The surface this nanobody covers is made of helices, strands and the loops between them, on a NIPSNAP family protein from Streptomyces sp. TS71-3. Every structure here is a prediction, and every verdict on binding is drawn from those predictions rather than from measurement.

Target sequence: MRMITCVVQYVIDPAKIESFERFGHRWMELVDRHGGTHHGYFLPSEGASDRALALFSFPSLAAYEEYRALFGRDPEFIEADRIRDESGCVLRYERTFMRPLLPDRP

Starting nanobody: DVQLVESGGGVVQPGGSLRLSCVASGYDGPFDVMGWYRQAPGKEREKVAHIDLDGDTTYADSAKGRFTISRDESKNTVYLQMNSLRPEDTAAYYCRAENDKRGFLYWGQGTLVTVSS

Residues are numbered sequentially along each chain, not by an antibody convention. On the target, the strand from Leu91 to Arg95 alternates hydrophobic and charged side chains. Helices supply Tyr64, Arg68 and the stretch from Arg84 to Ser87, while Lys16, Phe71, Gly88 and Val90 lie in loops.

Each trial mutates the working design, the best so far, and is compared with it. That role first falls to the starting nanobody, which has no reliably predicted position on the target.

Trial 1 makes Leu105→Lys in the binder's third hypervariable loop, CDR3, and is expected to hurt. A branched hydrocarbon gives way to a long, positive side chain. Neither version docks convincingly, so no particular contact can be blamed.

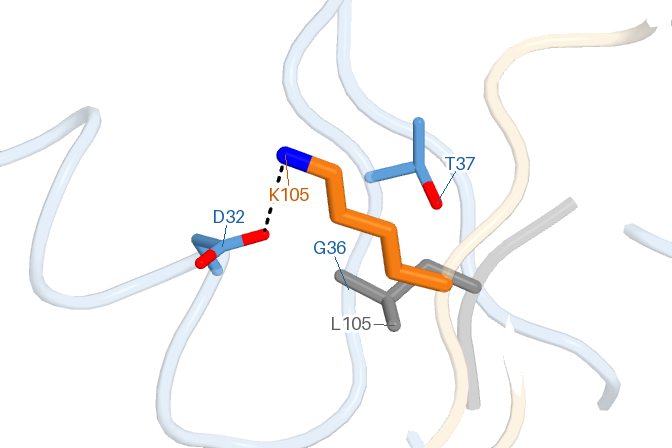
Leu105→Lys near target Asp32, Gly36 and Thr37, with the old binder laid onto the new pose; in close-ups the old side chain is gray, the new one orange and target residues blue. In every panel, a dashed line is a polar contact in that particular model; a bond that most other predictions lack is treated as absent in the text.

In trial 2, Gly103→Thr is also expected to hurt. Threonine branches close to the backbone and would restrict CDR3 where glycine lets it bend freely. That may be the cost, although the binder's placement is uncertain before and after.

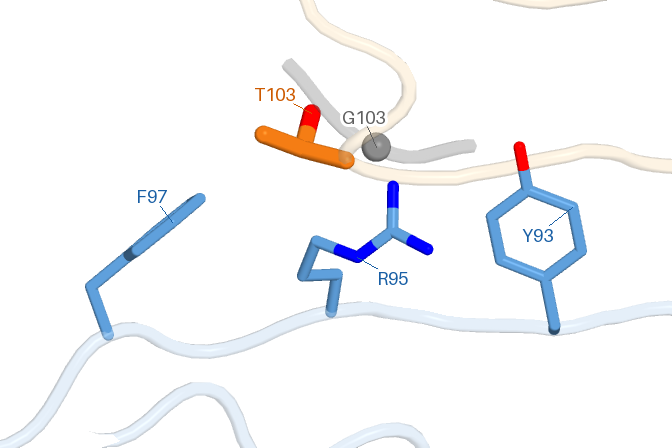
Gly103→Thr with target Tyr93, Arg95 and Phe97.

Trial 3 pairs Arg102→Phe with Phe104→Leu, and the combination is expected to hurt. CDR3 trades a positive charge for a ring at one position and a ring for a smaller aliphatic group at the other. There are no dependable contacts to tell the two effects apart.

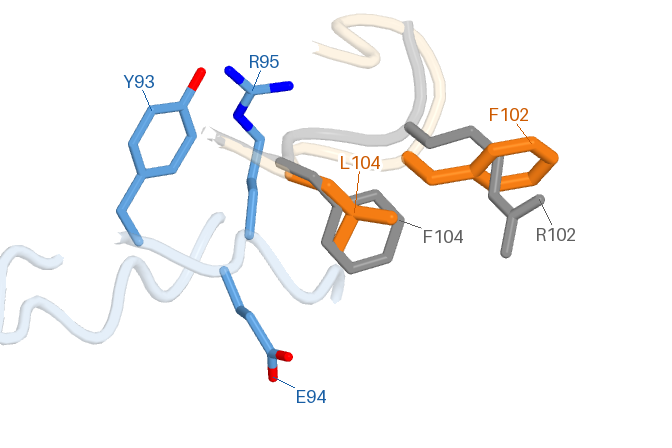
Arg102→Phe and Phe104→Leu with target Tyr93, Glu94 and Arg95.

Leu105→Glu, in trial 4, is expected to hurt. The binder still finds no settled position. Both signs of charge have now done worse than leucine here, which hints that its hydrophobic character matters.

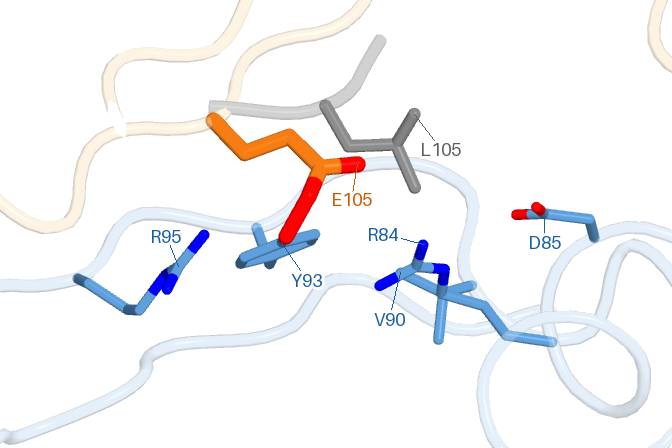
Leu105→Glu with target Arg84, Asp85, Val90, Tyr93 and Arg95.

Trial 5 changes the base of CDR3 with Arg96→Ser and is expected to hurt. Serine has neither arginine's reach nor its ability to form a salt bridge, but the docking is too uncertain to show whether either loss is responsible.

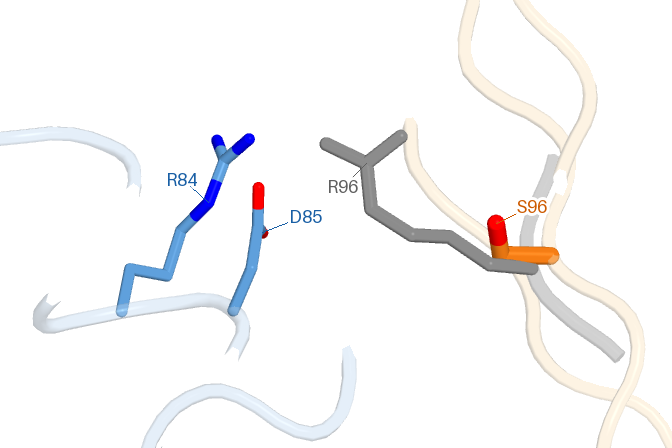
Arg96→Ser with target Arg84 and Asp85.

Together, Lys101→Asp and Leu105→Trp are expected to hurt in trial 6. One reverses a charge in CDR3 and the other adds a bulky double ring. No credible interface emerges, and either could be at fault.

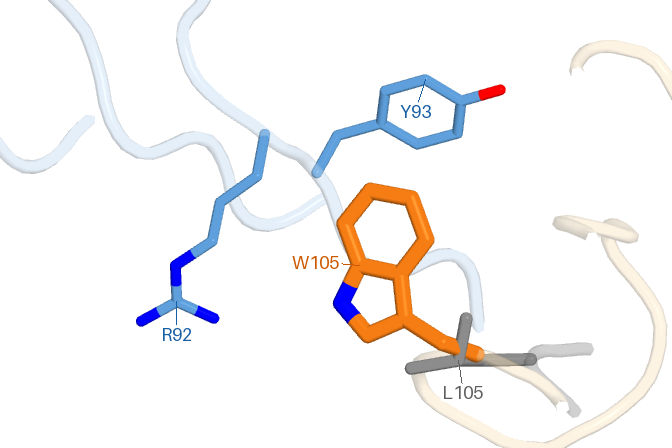
Leu105→Trp with target Arg92 and Tyr93, the old binder laid onto the new pose.

For trial 7 the mutations are Gly103→Asn and Leu105→Thr, a pairing expected to hurt. Both add hydrogen-bonding groups to the loop, at some cost in flexibility and hydrophobic surface. Neither acquires a dependable partner on the target.

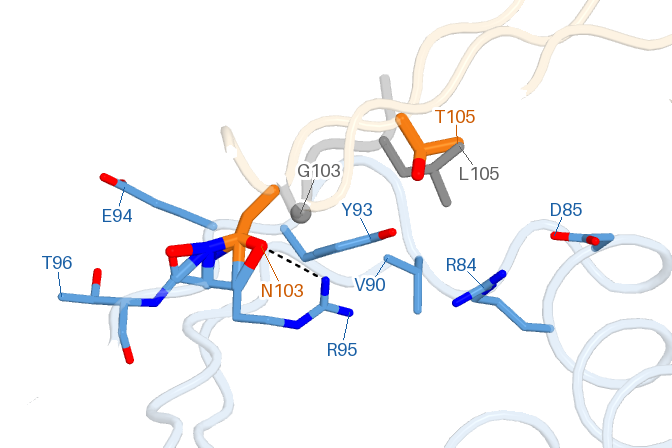
Gly103→Asn and Leu105→Thr with target Arg84, Asp85, Val90 and Tyr93 to Thr96.

Trial 8 combines Gly103→Thr with Leu105→Ala and is likewise expected to hurt. The threonine was already unfavorable alone, and trimming leucine to a methyl group does not rescue it. The binding position remains unresolved.

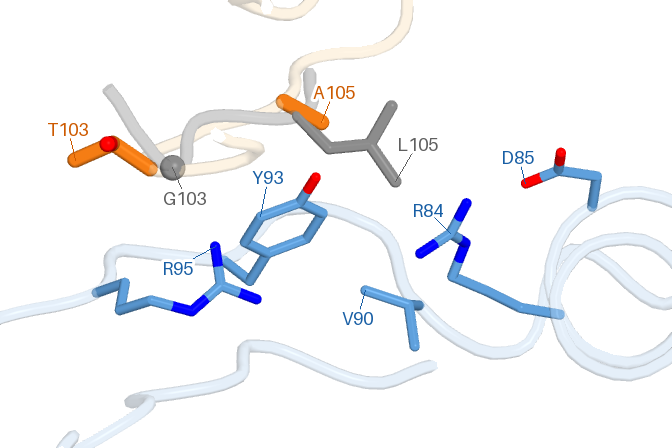
Gly103→Thr and Leu105→Ala with target Arg84, Asp85, Val90, Tyr93 and Arg95.

With Phe104→Ser and Leu105→Phe, trial 9 is expected to hurt. In effect, the aromatic ring moves one step along CDR3 and leaves a small polar residue behind. No clear docking results, and the starting nanobody remains the working design.

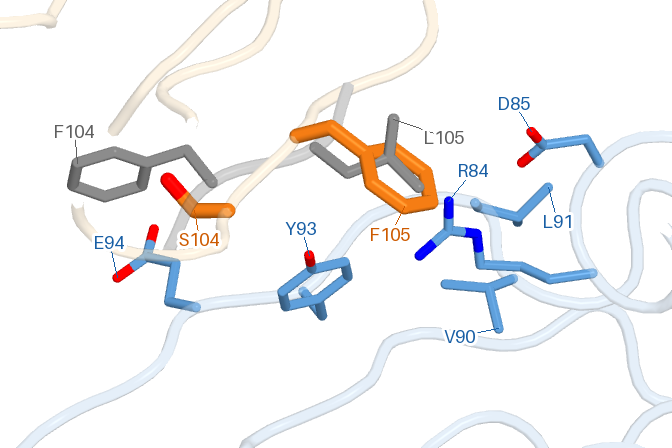
Phe104→Ser and Leu105→Phe with target Arg84, Asp85, Val90, Leu91, Tyr93 and Glu94.

Trial 10 introduces Asp100→Glu and Leu105→Tyr, which together are expected to help. A defined complex appears where there was none. The binder's Glu100 rests against target Phe71, and its backbone hydrogen-bonds to target Arg95. The binder's Tyr105 lies against target Arg84, Val90, Arg92 and Tyr93, with hydrogen bonds to Arg84 and to the backbone of Val90.

Tyrosine plausibly suits this patch because its ring can cover valine and the hydrocarbon stems of arginines while its hydroxyl finds polar partners. Glutamate keeps aspartate's charge and reaches one carbon farther. The credit cannot be divided between them, and both enter the working design.

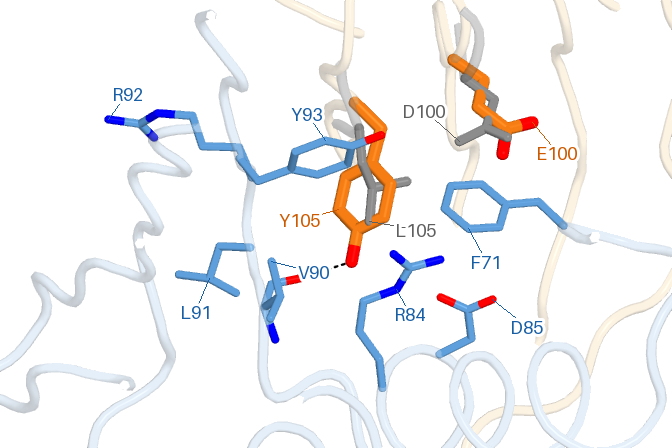
Asp100→Glu and Leu105→Tyr with target Phe71, Arg84, Asp85 and Val90 to Tyr93.

In trial 11, Gly103→Leu and Tyr105→His are expected to hurt badly. The binder's Gly103 had been making a backbone-to-backbone hydrogen bond with target Arg95, and Tyr105 had been covering the patch around target Arg84 and Val90. Now the complex loses its definition. Leucine may crowd the backbone pairing, or histidine may be too short and polar to stand in for tyrosine.

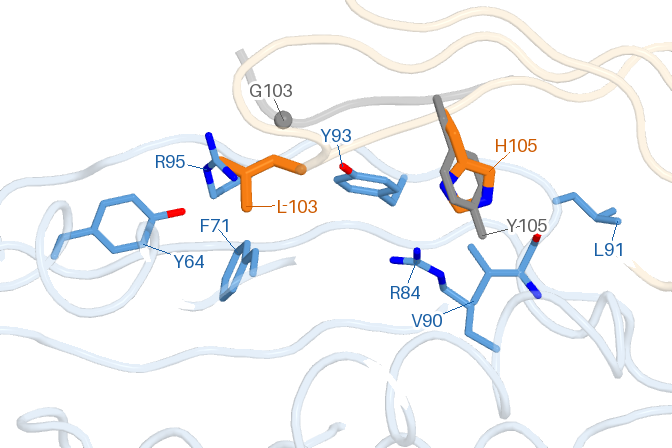
Gly103→Leu and Tyr105→His laid onto the earlier design's pose, with target Tyr64, Phe71, Arg84, Val90, Leu91, Tyr93 and Arg95.

Trial 12 makes Phe104→Leu alone, and it is expected to help greatly. The phenylalanine only grazed target Tyr93 and Glu94, whereas leucine sits against Glu94. Its neighbors adjust too. The binder's Tyr105 gives up its hydrogen bond to the target's Val90 backbone but gains one to Asp85 and a backbone-to-backbone bond with Tyr93. The binder's Tyr106 comes to rest on target Glu94.

The smaller, more pliable side chain seems to let CDR3 settle along the target strand. The same mutation was part of the unfavorable pair in trial 3, so its value may depend on the residues around it. Leu104 joins the working design.

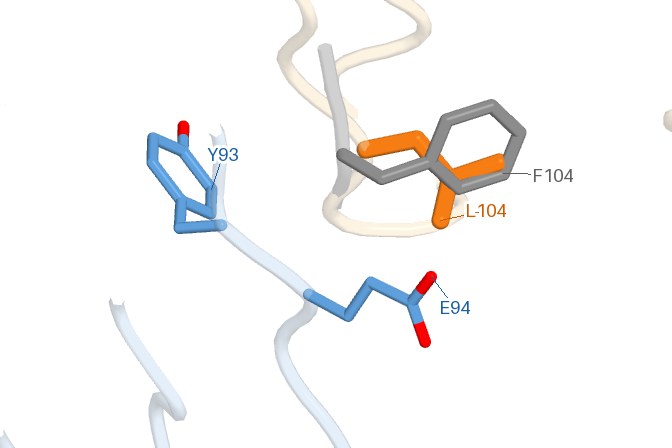
Phe104→Leu with target Tyr93 and Glu94.

Tyr106→Pro, in trial 13, is expected to hurt severely. The binder's tyrosine lay across target Arg92 and Glu94 and hydrogen-bonded to the latter; with proline, no reliable complex is predicted. Proline removes both aromatic ring and hydroxyl and constrains the backbone, any of which could unseat the loop.

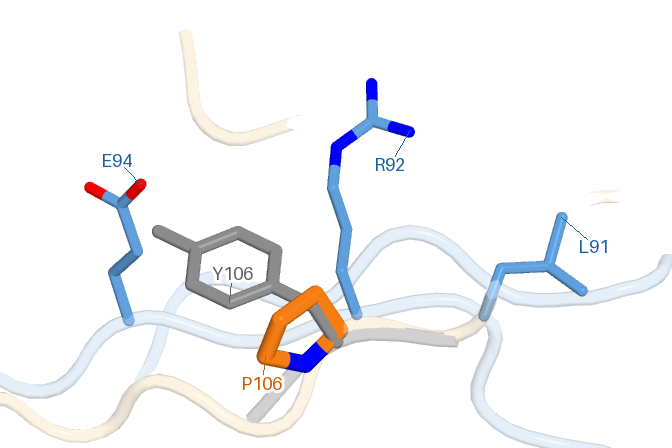
Tyr106→Pro laid onto the earlier design's pose, with target Leu91, Arg92 and Glu94.

Trial 14 brings together Glu100→Gln and Gly103→Asp, and is expected to hurt a great deal. In the working design, the binder's Glu100 lies against target Arg68 and Phe71 and forms a salt bridge with Arg68, while the backbones of Glu100 and Gly103 both bond to target Arg95. The variant has no settled position. Neutral glutamine cannot keep the salt bridge, and aspartate may disturb the loop at 103, so moving the negative charge offers no apparent compensation.

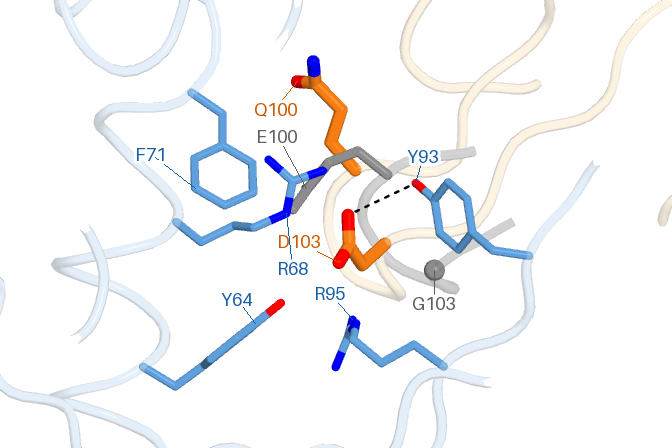
Glu100→Gln and Gly103→Asp with target Tyr64, Arg68, Phe71, Tyr93 and Arg95.

Trial 15 turns to the binder's CDR1 with Asp28→Thr and Val33→Asp, a pair expected to help. Neither position touches the target consistently, before or after, so contacts do not explain the gain. An indirect effect on loop shape or charge distribution is possible. Both mutations are carried forward in the working design.

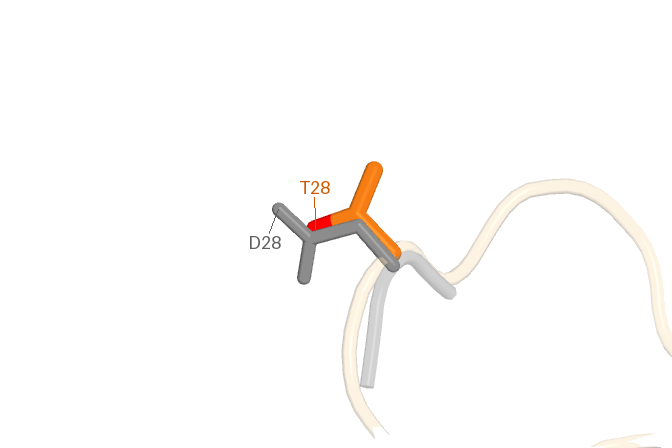
Asp28→Thr, with no target residue close enough to be drawn.

Gly103→Pro and Tyr106→Phe make up trial 16 and are expected to hurt heavily. Proline lacks the backbone NH that glycine can offer in pairing with target Arg95. Phenylalanine keeps a ring to lay on target Arg92 and Glu94, but lacks tyrosine's hydroxyl for bonding to Glu94. The predicted docking becomes unreliable, and either loss could contribute.

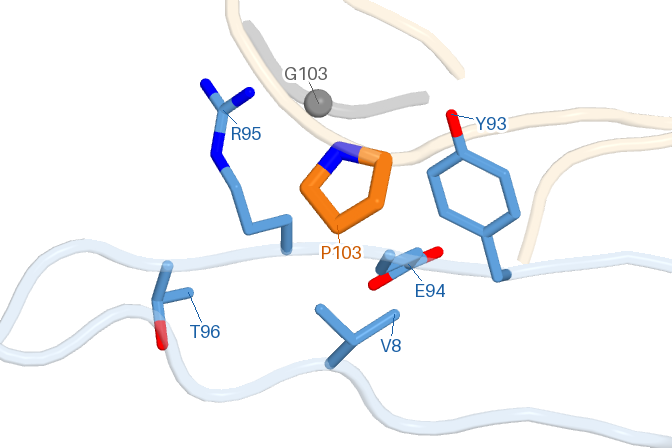
Gly103→Pro laid onto the earlier design's pose, with target Val8 and Tyr93 to Thr96.

In trial 17, Gly103→Phe is expected to hurt greatly. The new residue keeps the backbone bond with target Arg95 and adds ring contacts with Arg95 and Phe97. The binder's Arg102 gains contact with target Phe71 and a salt bridge to Asp81, though it also comes near the like charge of target Arg84. Meanwhile, the binder's Glu100 and Lys101 both lose their backbone hydrogen bonds to Arg95.

The likely reading is that a side chain at 103 reshapes the loop, and that the new contacts do not repay the lost backbone bonds. This fits the unfavorable outcome of every glycine replacement tried here, small or large.

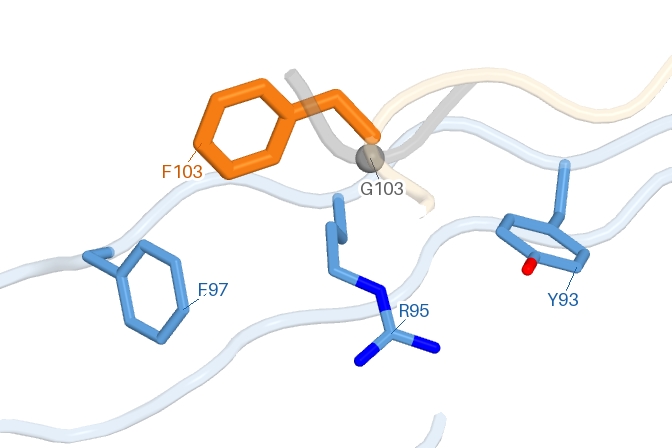
Gly103→Phe with target Tyr93, Arg95 and Phe97.

Trial 18 applies Gly103→Ala and Tyr105→Ser, and these are expected to hurt sharply. Serine retains a hydroxyl but has neither the reach with which tyrosine bonded to target Arg84 and Asp85 nor the ring that covered Val90, Arg92 and Tyr93. Alanine adds a methyl group at the backbone contact with target Arg95. The binder no longer docks with any certainty, and the blame cannot be apportioned.

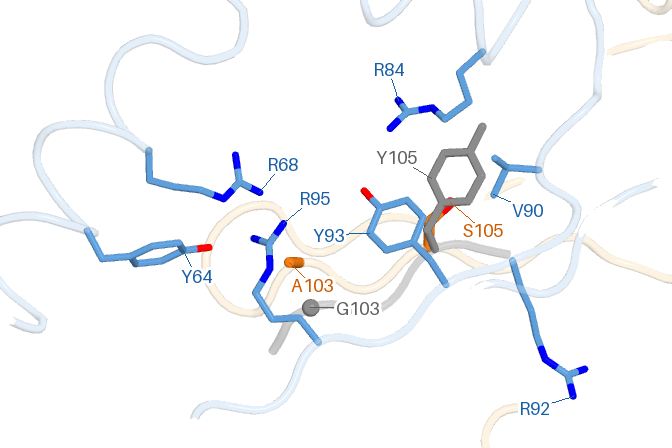
Gly103→Ala and Tyr105→Ser with target Tyr64, Arg68, Arg84, Val90, Arg92, Tyr93 and Arg95.

The best design overall is the one from trial 15, carrying Asp28→Thr, Val33→Asp, Asp100→Glu, Phe104→Leu and Leu105→Tyr. It is expected to bind far better than the starting nanobody, and its interface is predicted with confidence.

Final nanobody: DVQLVESGGGVVQPGGSLRLSCVASGYTGPFDDMGWYRQAPGKEREKVAHIDLDGDTTYADSAKGRFTISRDESKNTVYLQMNSLRPEDTAAYYCRAENEKRGLYYWGQGTLVTVSS

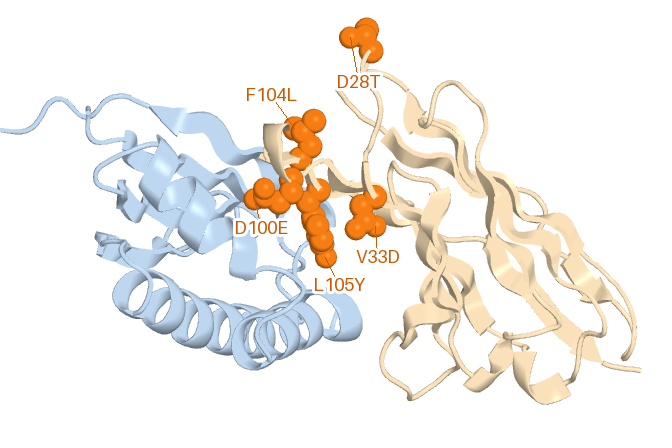
The whole final complex, with the target pale blue, the binder pale orange and side chains that differ from the start as orange spheres.

For this target, the predictions favor a CDR3 that lies along the strand from Leu91 to Arg95 and bonds to it through the backbone. The binder's Gly103, Tyr105 and Trp107 pair with target Arg95, Tyr93 and Leu91 respectively, and the backbones of Glu100 and Lys101 also hold Arg95.

Among the binder's side chains, they favor a long acid at 100, where glutamate forms salt bridges with target Arg68 and Arg95 and a hydrogen bond with Tyr64. Position 103 does best as glycine, and 104 as leucine rather than phenylalanine against target Glu94. Tyrosine, with both ring and hydroxyl, suits 105 at the target's Arg84, Asp85 and Val90, and suits 106 across its Arg92 and Glu94. The binder's Arg96 is worth keeping for its modelled salt bridge with target Asp85, despite the nearby Arg84. Framework residues, none of them varied, complete the interface: Tyr37 and Trp107 meet target Asp85, and Glu44 and Arg45 meet target Glu86. In CDR1, Thr28 and Asp33 are favored as a pair, for reasons that remain unclear.

The predictions argue against any of the tested side chains at 103 and against proline at 106. Shrinking Tyr105 and neutralizing Glu100 also look unwise, though each was tried only alongside a change at 103. Above all, they discourage adding side-chain contacts at the expense of the backbone hydrogen bonds that hold the loop to the target's Arg95.